# Substitutions at a nanobody–aminopeptidase interface

Target, an aminopeptidase (possibly a single domain of it): MRKDKKQVIGDEIGDAQIKLFLDFEPVDATSPSLHKLIKAYRGLRIDDFERFLTFFVEAGLDLDGKDEHGNDFVALIKDQRNAADYIELIEKARG

Starting nanobody: EVQLVESGGGLVQPGGSLTLSCAASGFTFIDFIMAWYRQAPGKKRELVAGVMGDGDTLYMDSVKGRFTISRDNAKNSVYLQMNSLRAEDTAVYYCAAIDFLESRKLYWGQGTLVTVSS

The predicted pose of the binder on its target:
């Protein structure tokens, strides 16, 4: 293969990239911890979400955060396709 | 194939401003988290700022209030507005595209040099 052709192969994502989800901030005001959980749910595969929860708990963030209607993470996703495994992980992290 | 092309680097005086641009192609732009990293000589490449497809942002502490990341999903482009530049901001700046959902890969551009010097 010619070395002068620009082909980006990519590096594997590691913990440093998963941890970015701890730091993204919402445009609108809401529970910061709940927002982070929802973004991670939408943005990470199940195995990466499990590792994210480890970092989330280590950072002291709130697994039980609620929106302005009193809904927590589980209440917001429970009817979505493929949510069951993510719910199991967060309930395990909650203890 | 993922391609990222940075532009806008150059020589600027302390306190000055510069806008970096990154044109992306070869992937579904809105599905990727876009970021700027930088690498000064002898140092590790470090995250500067990131932006999700829906607009959520993050910044390293030392650039908060001075740098602004933005993206234009219609043009497949991401920008870094750098204000109040300092000598410590001197680095090669890399556009990055992060695919958490499909490939689990982090893709890099070739970099653009920013020099902050009197």

In the starting model, the nanobody's CDR2 lay over target Leu20, Phe21 and Phe24, with binder Asp54 and Asp56 forming salt bridges to target Lys39. CDR3 paired its backbone with target Asp11 and Ile13 and reached across to target Gly43, Leu44, Arg45 and Asp48.

All structures and binding outcomes here were predicted by computer, and none was measured. Each mutant was built on, and compared with, the best design at that point, called the reference. Residues are numbered sequentially along each chain, without an antibody scheme.

## 1. T57L and L106N

Predicted affinity following T57L and L106N turned out higher, and this mutant became the reference. In CDR2, Thr57 had made a backbone hydrogen bond with target Glu25, whereas Leu57 only grazed that region. In CDR3, Asn106 kept the backbone bond to target Asp11 but lost the leucine's packing against target Gln17. These losses did not explain the gain, and neither substitution could be credited alone.

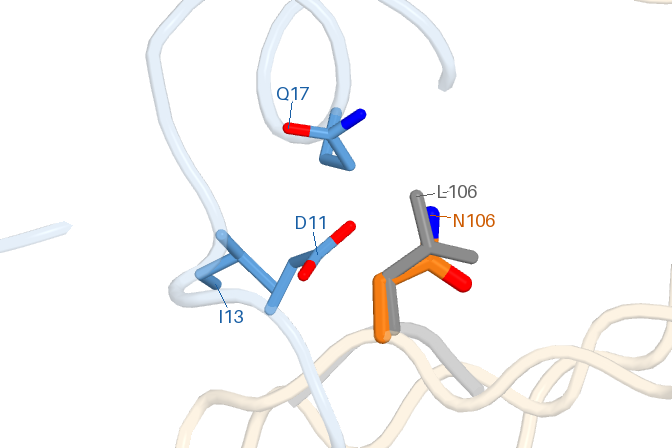
L106N beside target Asp11, Ile13 and Gln17, with the old side chain gray, the new one orange and target residues blue. The close-ups each come from a single predicted structure, whose polar contacts are dashed; a bond that most other predictions lack is treated as absent in the text.

## 2. L58A

L58A improved modelled binding and was carried forward. In CDR2, Leu58 had rested against target Leu20, Asp23 and Phe24, and alanine gave up the Leu20 contact. Meanwhile, binder Leu57 formed the backbone bond with target Glu25, and binder Tyr107 gained contact with target Ile9. A smaller side chain may have let CDR2 settle more comfortably against the helix.

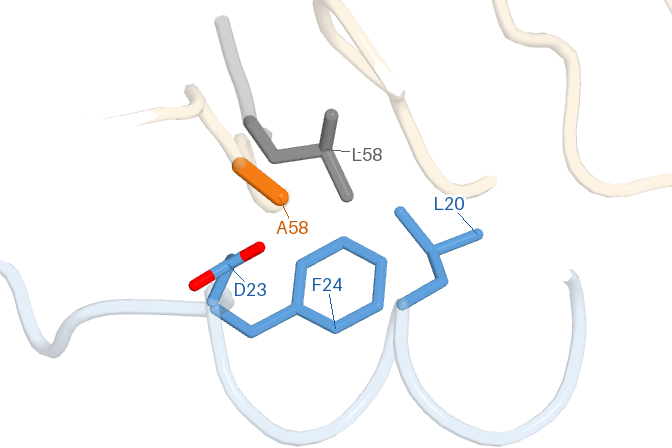
L58A with target Leu20, Asp23 and Phe24.

## 3. N106I

With N106I, predicted binding got better, making this the new reference. Asn106, which touched target Gln17 in the preceding model, was bonded through its backbone to target Asp11. Isoleucine preserved both interactions and also packed against Asp11. Its β-branched side chain favors an extended backbone, which plausibly suited pairing with this target loop.

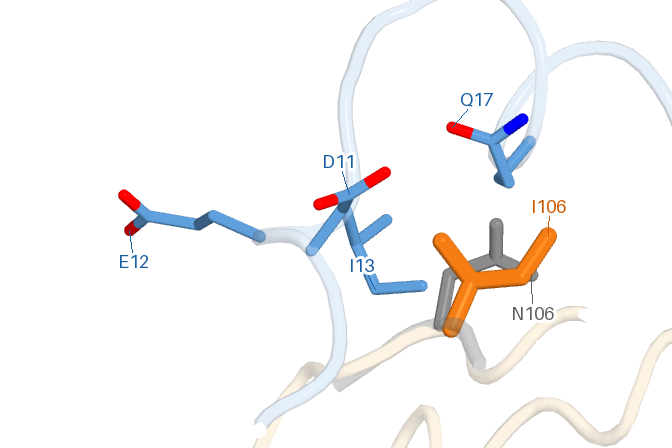
N106I with target Asp11, Glu12, Ile13 and Gln17.

## 4. A58L and I106L

The binder bearing A58L and I106L was predicted to engage the target far less tightly than the reference, and was dropped. Leu58 reached target Leu20 again, but binder framework residue Leu47 lost its own contact there. Leu106 retained the backbone bond to target Asp11 without packing against it. Both positions had returned to their starting leucines, and this mutant alone could not divide the cost between them.

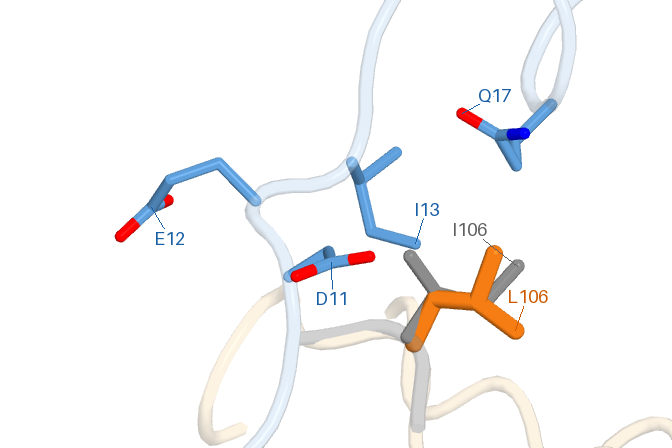
I106L beside target Asp11, Glu12, Ile13 and Gln17.

## 5. A58N

Computed affinity after A58N came out much lower, so alanine stayed. Asn58 still touched target Asp23 and Phe24 and added a hydrogen bond to the backbone of target Leu20. However, binder Leu57 lost its backbone bond to target Glu25. As with leucine, the extra bulk may have disturbed the seating of CDR2, at a cost that a new hydrogen bond could not repay.

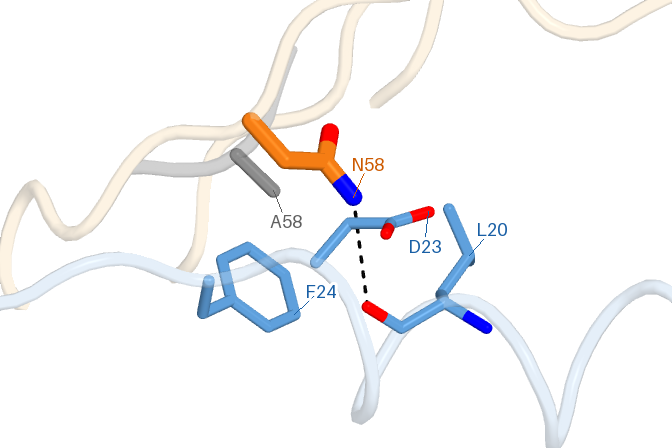
A58N with target Leu20, Asp23 and Phe24.

## 6. L101Q and R104D

Together, L101Q and R104D severely impaired predicted binding, and neither CDR3 substitution was kept. Gln101 exchanged packing against target Gly43 and Leu44 for a hydrogen bond to the Gly43 backbone. In the reference, Arg104 formed salt bridges with target Glu12 and Asp48. Aspartate paired with target Arg45 instead, but placed its negative charge near Asp48. Charge repulsion, lost salt bridges and lost hydrophobic contact could all have contributed.

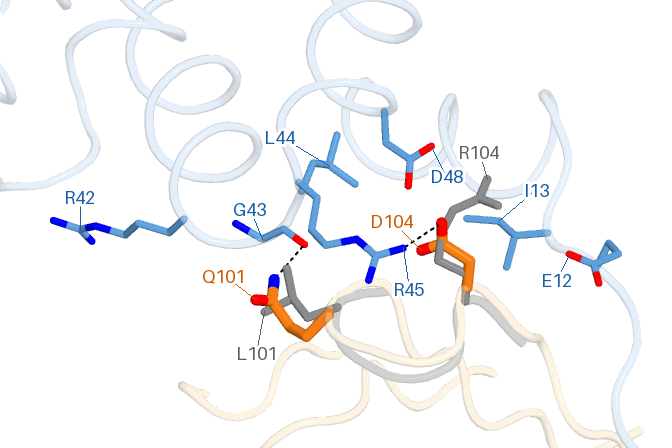
L101Q and R104D among target Glu12, Gly43, Leu44, Arg45 and Asp48.

## 7. Y59K and S103E

When it came to Y59K and S103E, modelled binding got worse, and the reference stood. Both before and after substitution, CDR2 position 59 merely brushed target Asp23, as CDR3 position 103 did target Arg45. The new charges were complementary to those neighbors, yet neither formed a salt bridge. The contacts offered no clear reason for the decline.

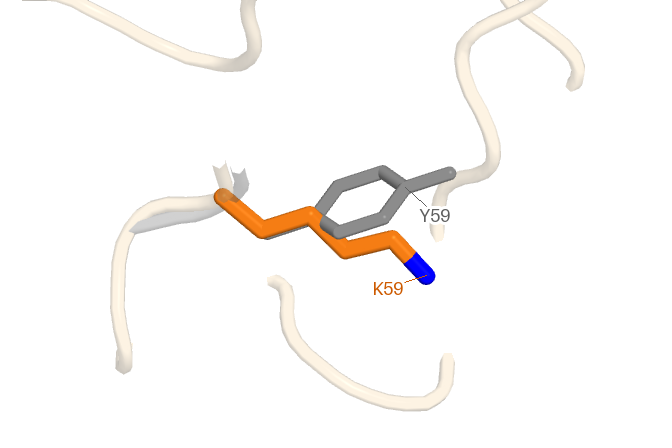
Y59K, with no target residue near enough to be drawn.

## 8. R104F

The R104F mutant was predicted to hold the target much less tightly than the reference, so arginine remained. Phenylalanine kept the backbone bond to target Ile13 and still lay against target Arg45, but could not replace the salt bridges to target Glu12 and Asp48. Binder Leu101 and Glu102 also lost their backbone hydrogen bonds to Arg45, and Leu101 came away from target Leu44. Arg104 thus appeared both to satisfy the acidic residues and to brace the adjoining part of CDR3.

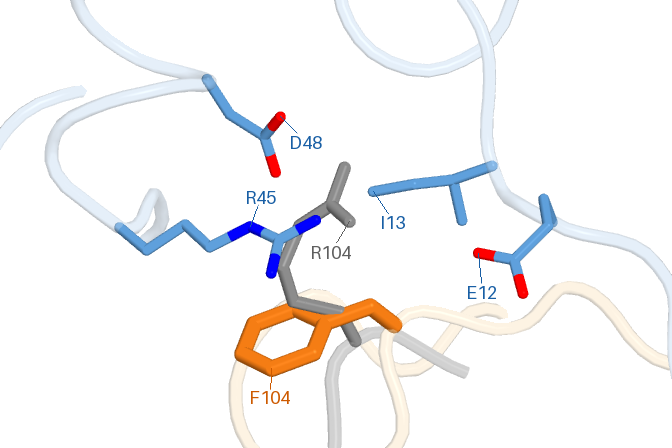
R104F with target Glu12, Ile13, Arg45 and Asp48.

## 9. Y59W and K105N

Expected affinity following Y59W and K105N was far lower, and the pair was discarded. Trp59 remained as peripheral as the tyrosine. In CDR3, Lys105 had skimmed the target loop from Ile9 to Ile13, while Asn105 settled against Asp11 within it. Elsewhere, binder Met52 lost contact with target Phe21, and binder Tyr107 with target Ile9. That suggested a wider shift in fit, though either substitution might have caused it.

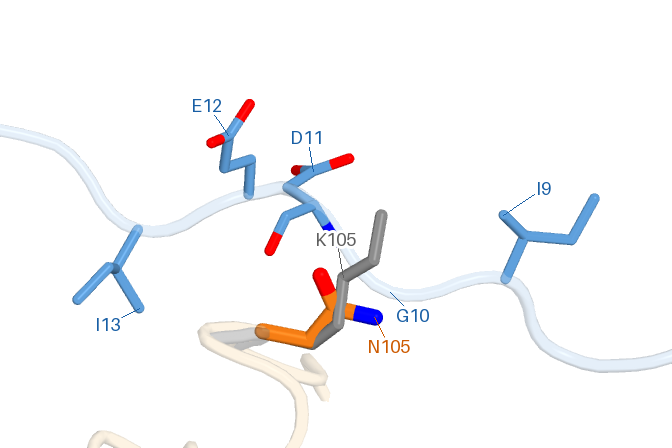
K105N alongside the target loop from Ile9 to Ile13.

## 10. F100H

F100H weakened predicted binding and was not retained. Phe100 in CDR3 had nestled among target Ile13, Gln17, Leu20, Phe21 and Leu44. Histidine gave up those contacts, touching target Gly43 and hydrogen-bonding to its backbone instead. The smaller, more polar ring was probably a poorer match for this largely hydrophobic pocket.

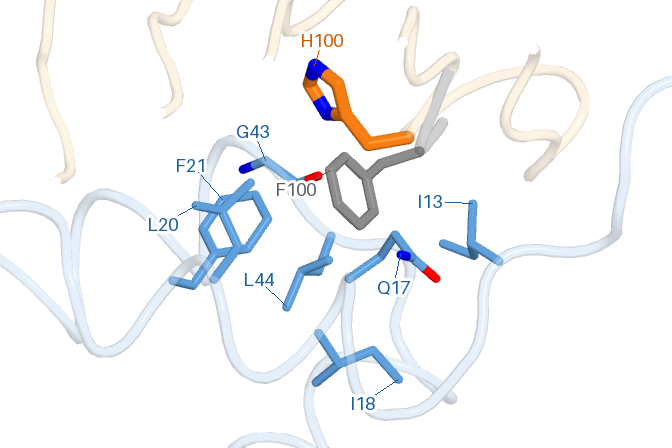
F100H among target Ile13, Gln17, Leu20, Phe21, Gly43 and Leu44.

## 11. L57V and F100L

With L57V and F100L, computed binding got worse, leaving the reference in place. Val57 lacked the backbone bond to target Glu25. Leu100 still reached target Ile13, Phe21 and Leu44, but no longer Gln17 or Leu20. Incomplete filling of the pocket was a plausible cause, although it could not be separated from the change in CDR2.

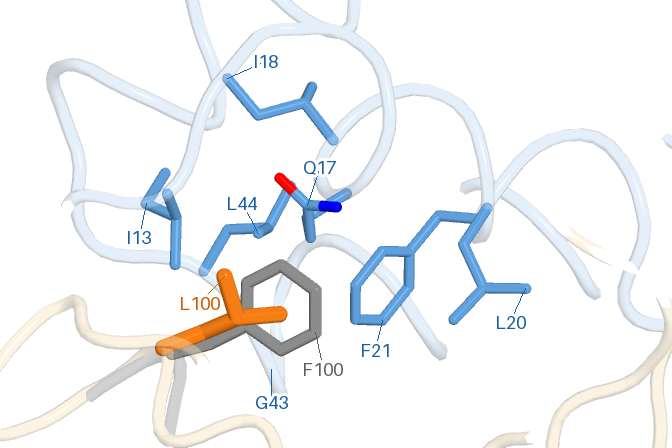
F100L among target Ile13, Gln17, Leu20, Phe21 and Leu44.

## 12. L101I

The binder carrying L101I was modelled to engage the target about as tightly as the reference, which kept its leucine. Isoleucine lost contact with target Gly43 but preserved the packing against target Leu44 and the backbone hydrogen bond to target Arg45. Either aliphatic shape seemed adequate here.

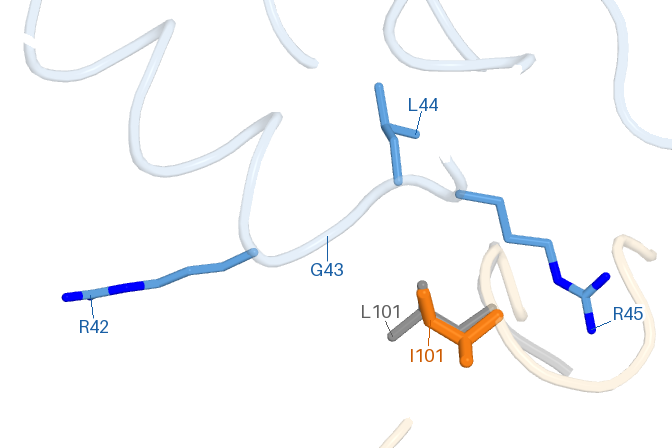
L101I beside target Arg42, Gly43, Leu44 and Arg45.

## 13. A58H and I106Y

Predicted affinity after A58H and I106Y turned out far lower, and both were dropped. Ala58 had fitted against target Asp23 and Phe24, and Ile106 against target Asp11 and Gln17. The mutant could not be placed reliably on the target, so its contacts could not be interpreted. Crowding by either larger ring remained only a conjecture.

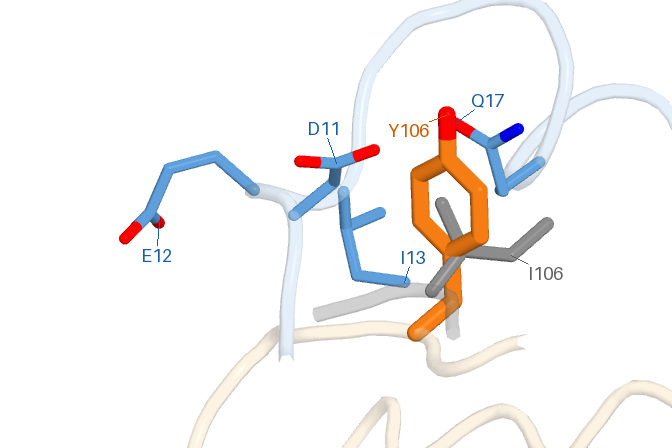
I106Y with target Asp11, Glu12, Ile13 and Gln17.

## 14. Y107F

Y107F made essentially no difference to predicted binding, and tyrosine was retained. Both rings, at the end of CDR3, lay against target Ile9 and Gly10. The hydroxyl therefore appeared to contribute little.

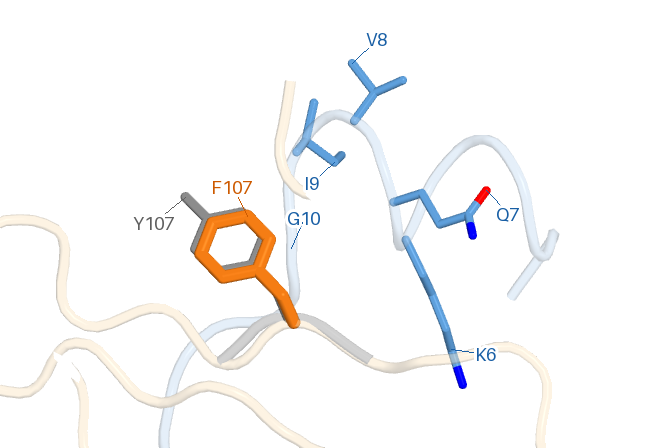
Y107F alongside target residues Lys6 to Gly10.

## 15. Y59R and L101Y

As for Y59R and L101Y, modelled binding got much worse, and neither was carried forward. Arg59 made only glancing contact with target Asp23, as tyrosine had. Tyr101 kept the backbone hydrogen bond to target Arg45 and the contact with target Gly43, but leaned against Arg45 in place of target Leu44. Binder Leu57 also lost its bond to target Glu25. Packing against Leu44 may have mattered, since isoleucine had kept it and glutamine had not, but the paired substitution left this unproven.

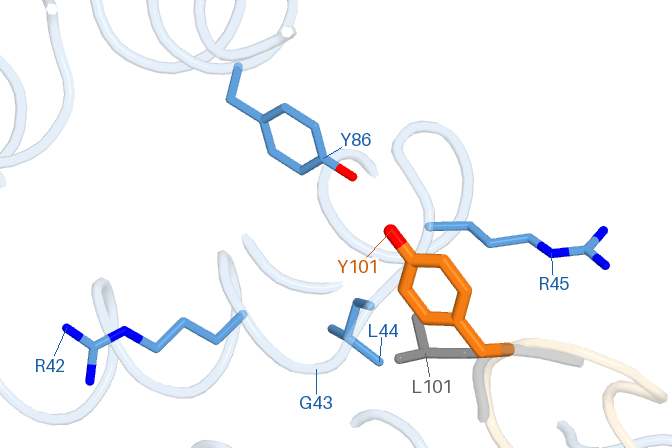
L101Y with target Arg42, Gly43, Leu44, Arg45 and Tyr86.

## 16. A58L

The binder bearing A58L alone was predicted to engage the target less tightly than the reference, so Ala58 stayed. Leucine added target Leu20 to the contacts with Asp23 and Phe24. Those contacts did not explain the loss, but the result again pointed to a preference for a small residue. The penalty was milder than in mutant 4, suggesting that I106L had added to the damage there.

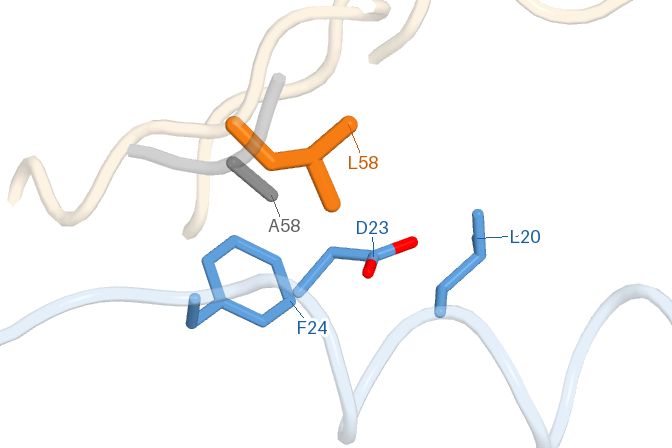
A58L with target Leu20, Asp23 and Phe24.

## The resulting design and what the target favors

The best design was mutant 3, which differed from the start by T57L, L58A and L106I. It was predicted to bind far better than the starting nanobody, and its interface was modelled with confidence.

Final nanobody: EVQLVESGGGLVQPGGSLTLSCAASGFTFIDFIMAWYRQAPGKKRELVAGVMGDGDLAYMDSVKGRFTISRDNAKNSVYLQMNSLRAEDTAVYYCAAIDFLESRKIYWGQGTLVTVSS

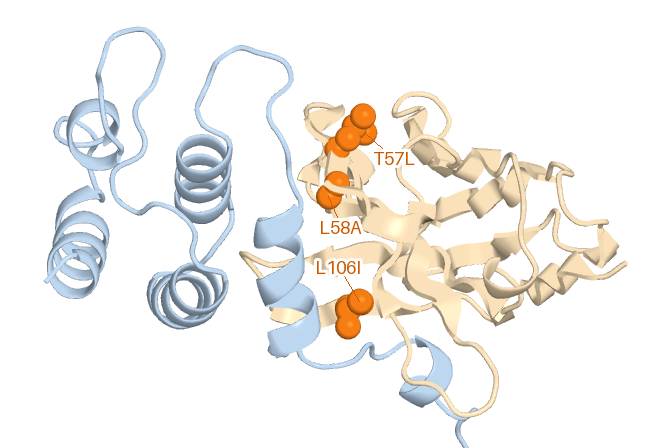
The whole final complex, with the target pale blue, the binder pale orange and side chains that differ from the start as orange spheres.

In CDR3, the predictions favored a large hydrophobic ring, Phe100, in the pocket around target Ile13, Phe21 and Leu44, and a positive Arg104 bridging target Glu12 and Asp48. Isoleucine was preferred at binder position 106, along target Asp11. Position 101 accepted leucine or isoleucine against target Leu44, and position 107 accepted tyrosine or phenylalanine against target Ile9 and Gly10.

In CDR2, they favored a small alanine at position 58, with the backbone of Leu57 paired to target Glu25, although the value of that leucine's side chain was never isolated. Binder Ile33 and Met52 covered target Phe21 and Phe24, and binder Asp54 and Asp56 paired with target Lys39, but these positions were not varied.

The predictions argued against enlarging binder position 58, putting a polar ring at 100 or removing the positive charge at 104. Substitutions at the peripheral positions 59, 103 and 105 also fared poorly, though they were tried only in pairs. At this site, a new hydrogen bond or an extra contact was not enough to signal better predicted binding.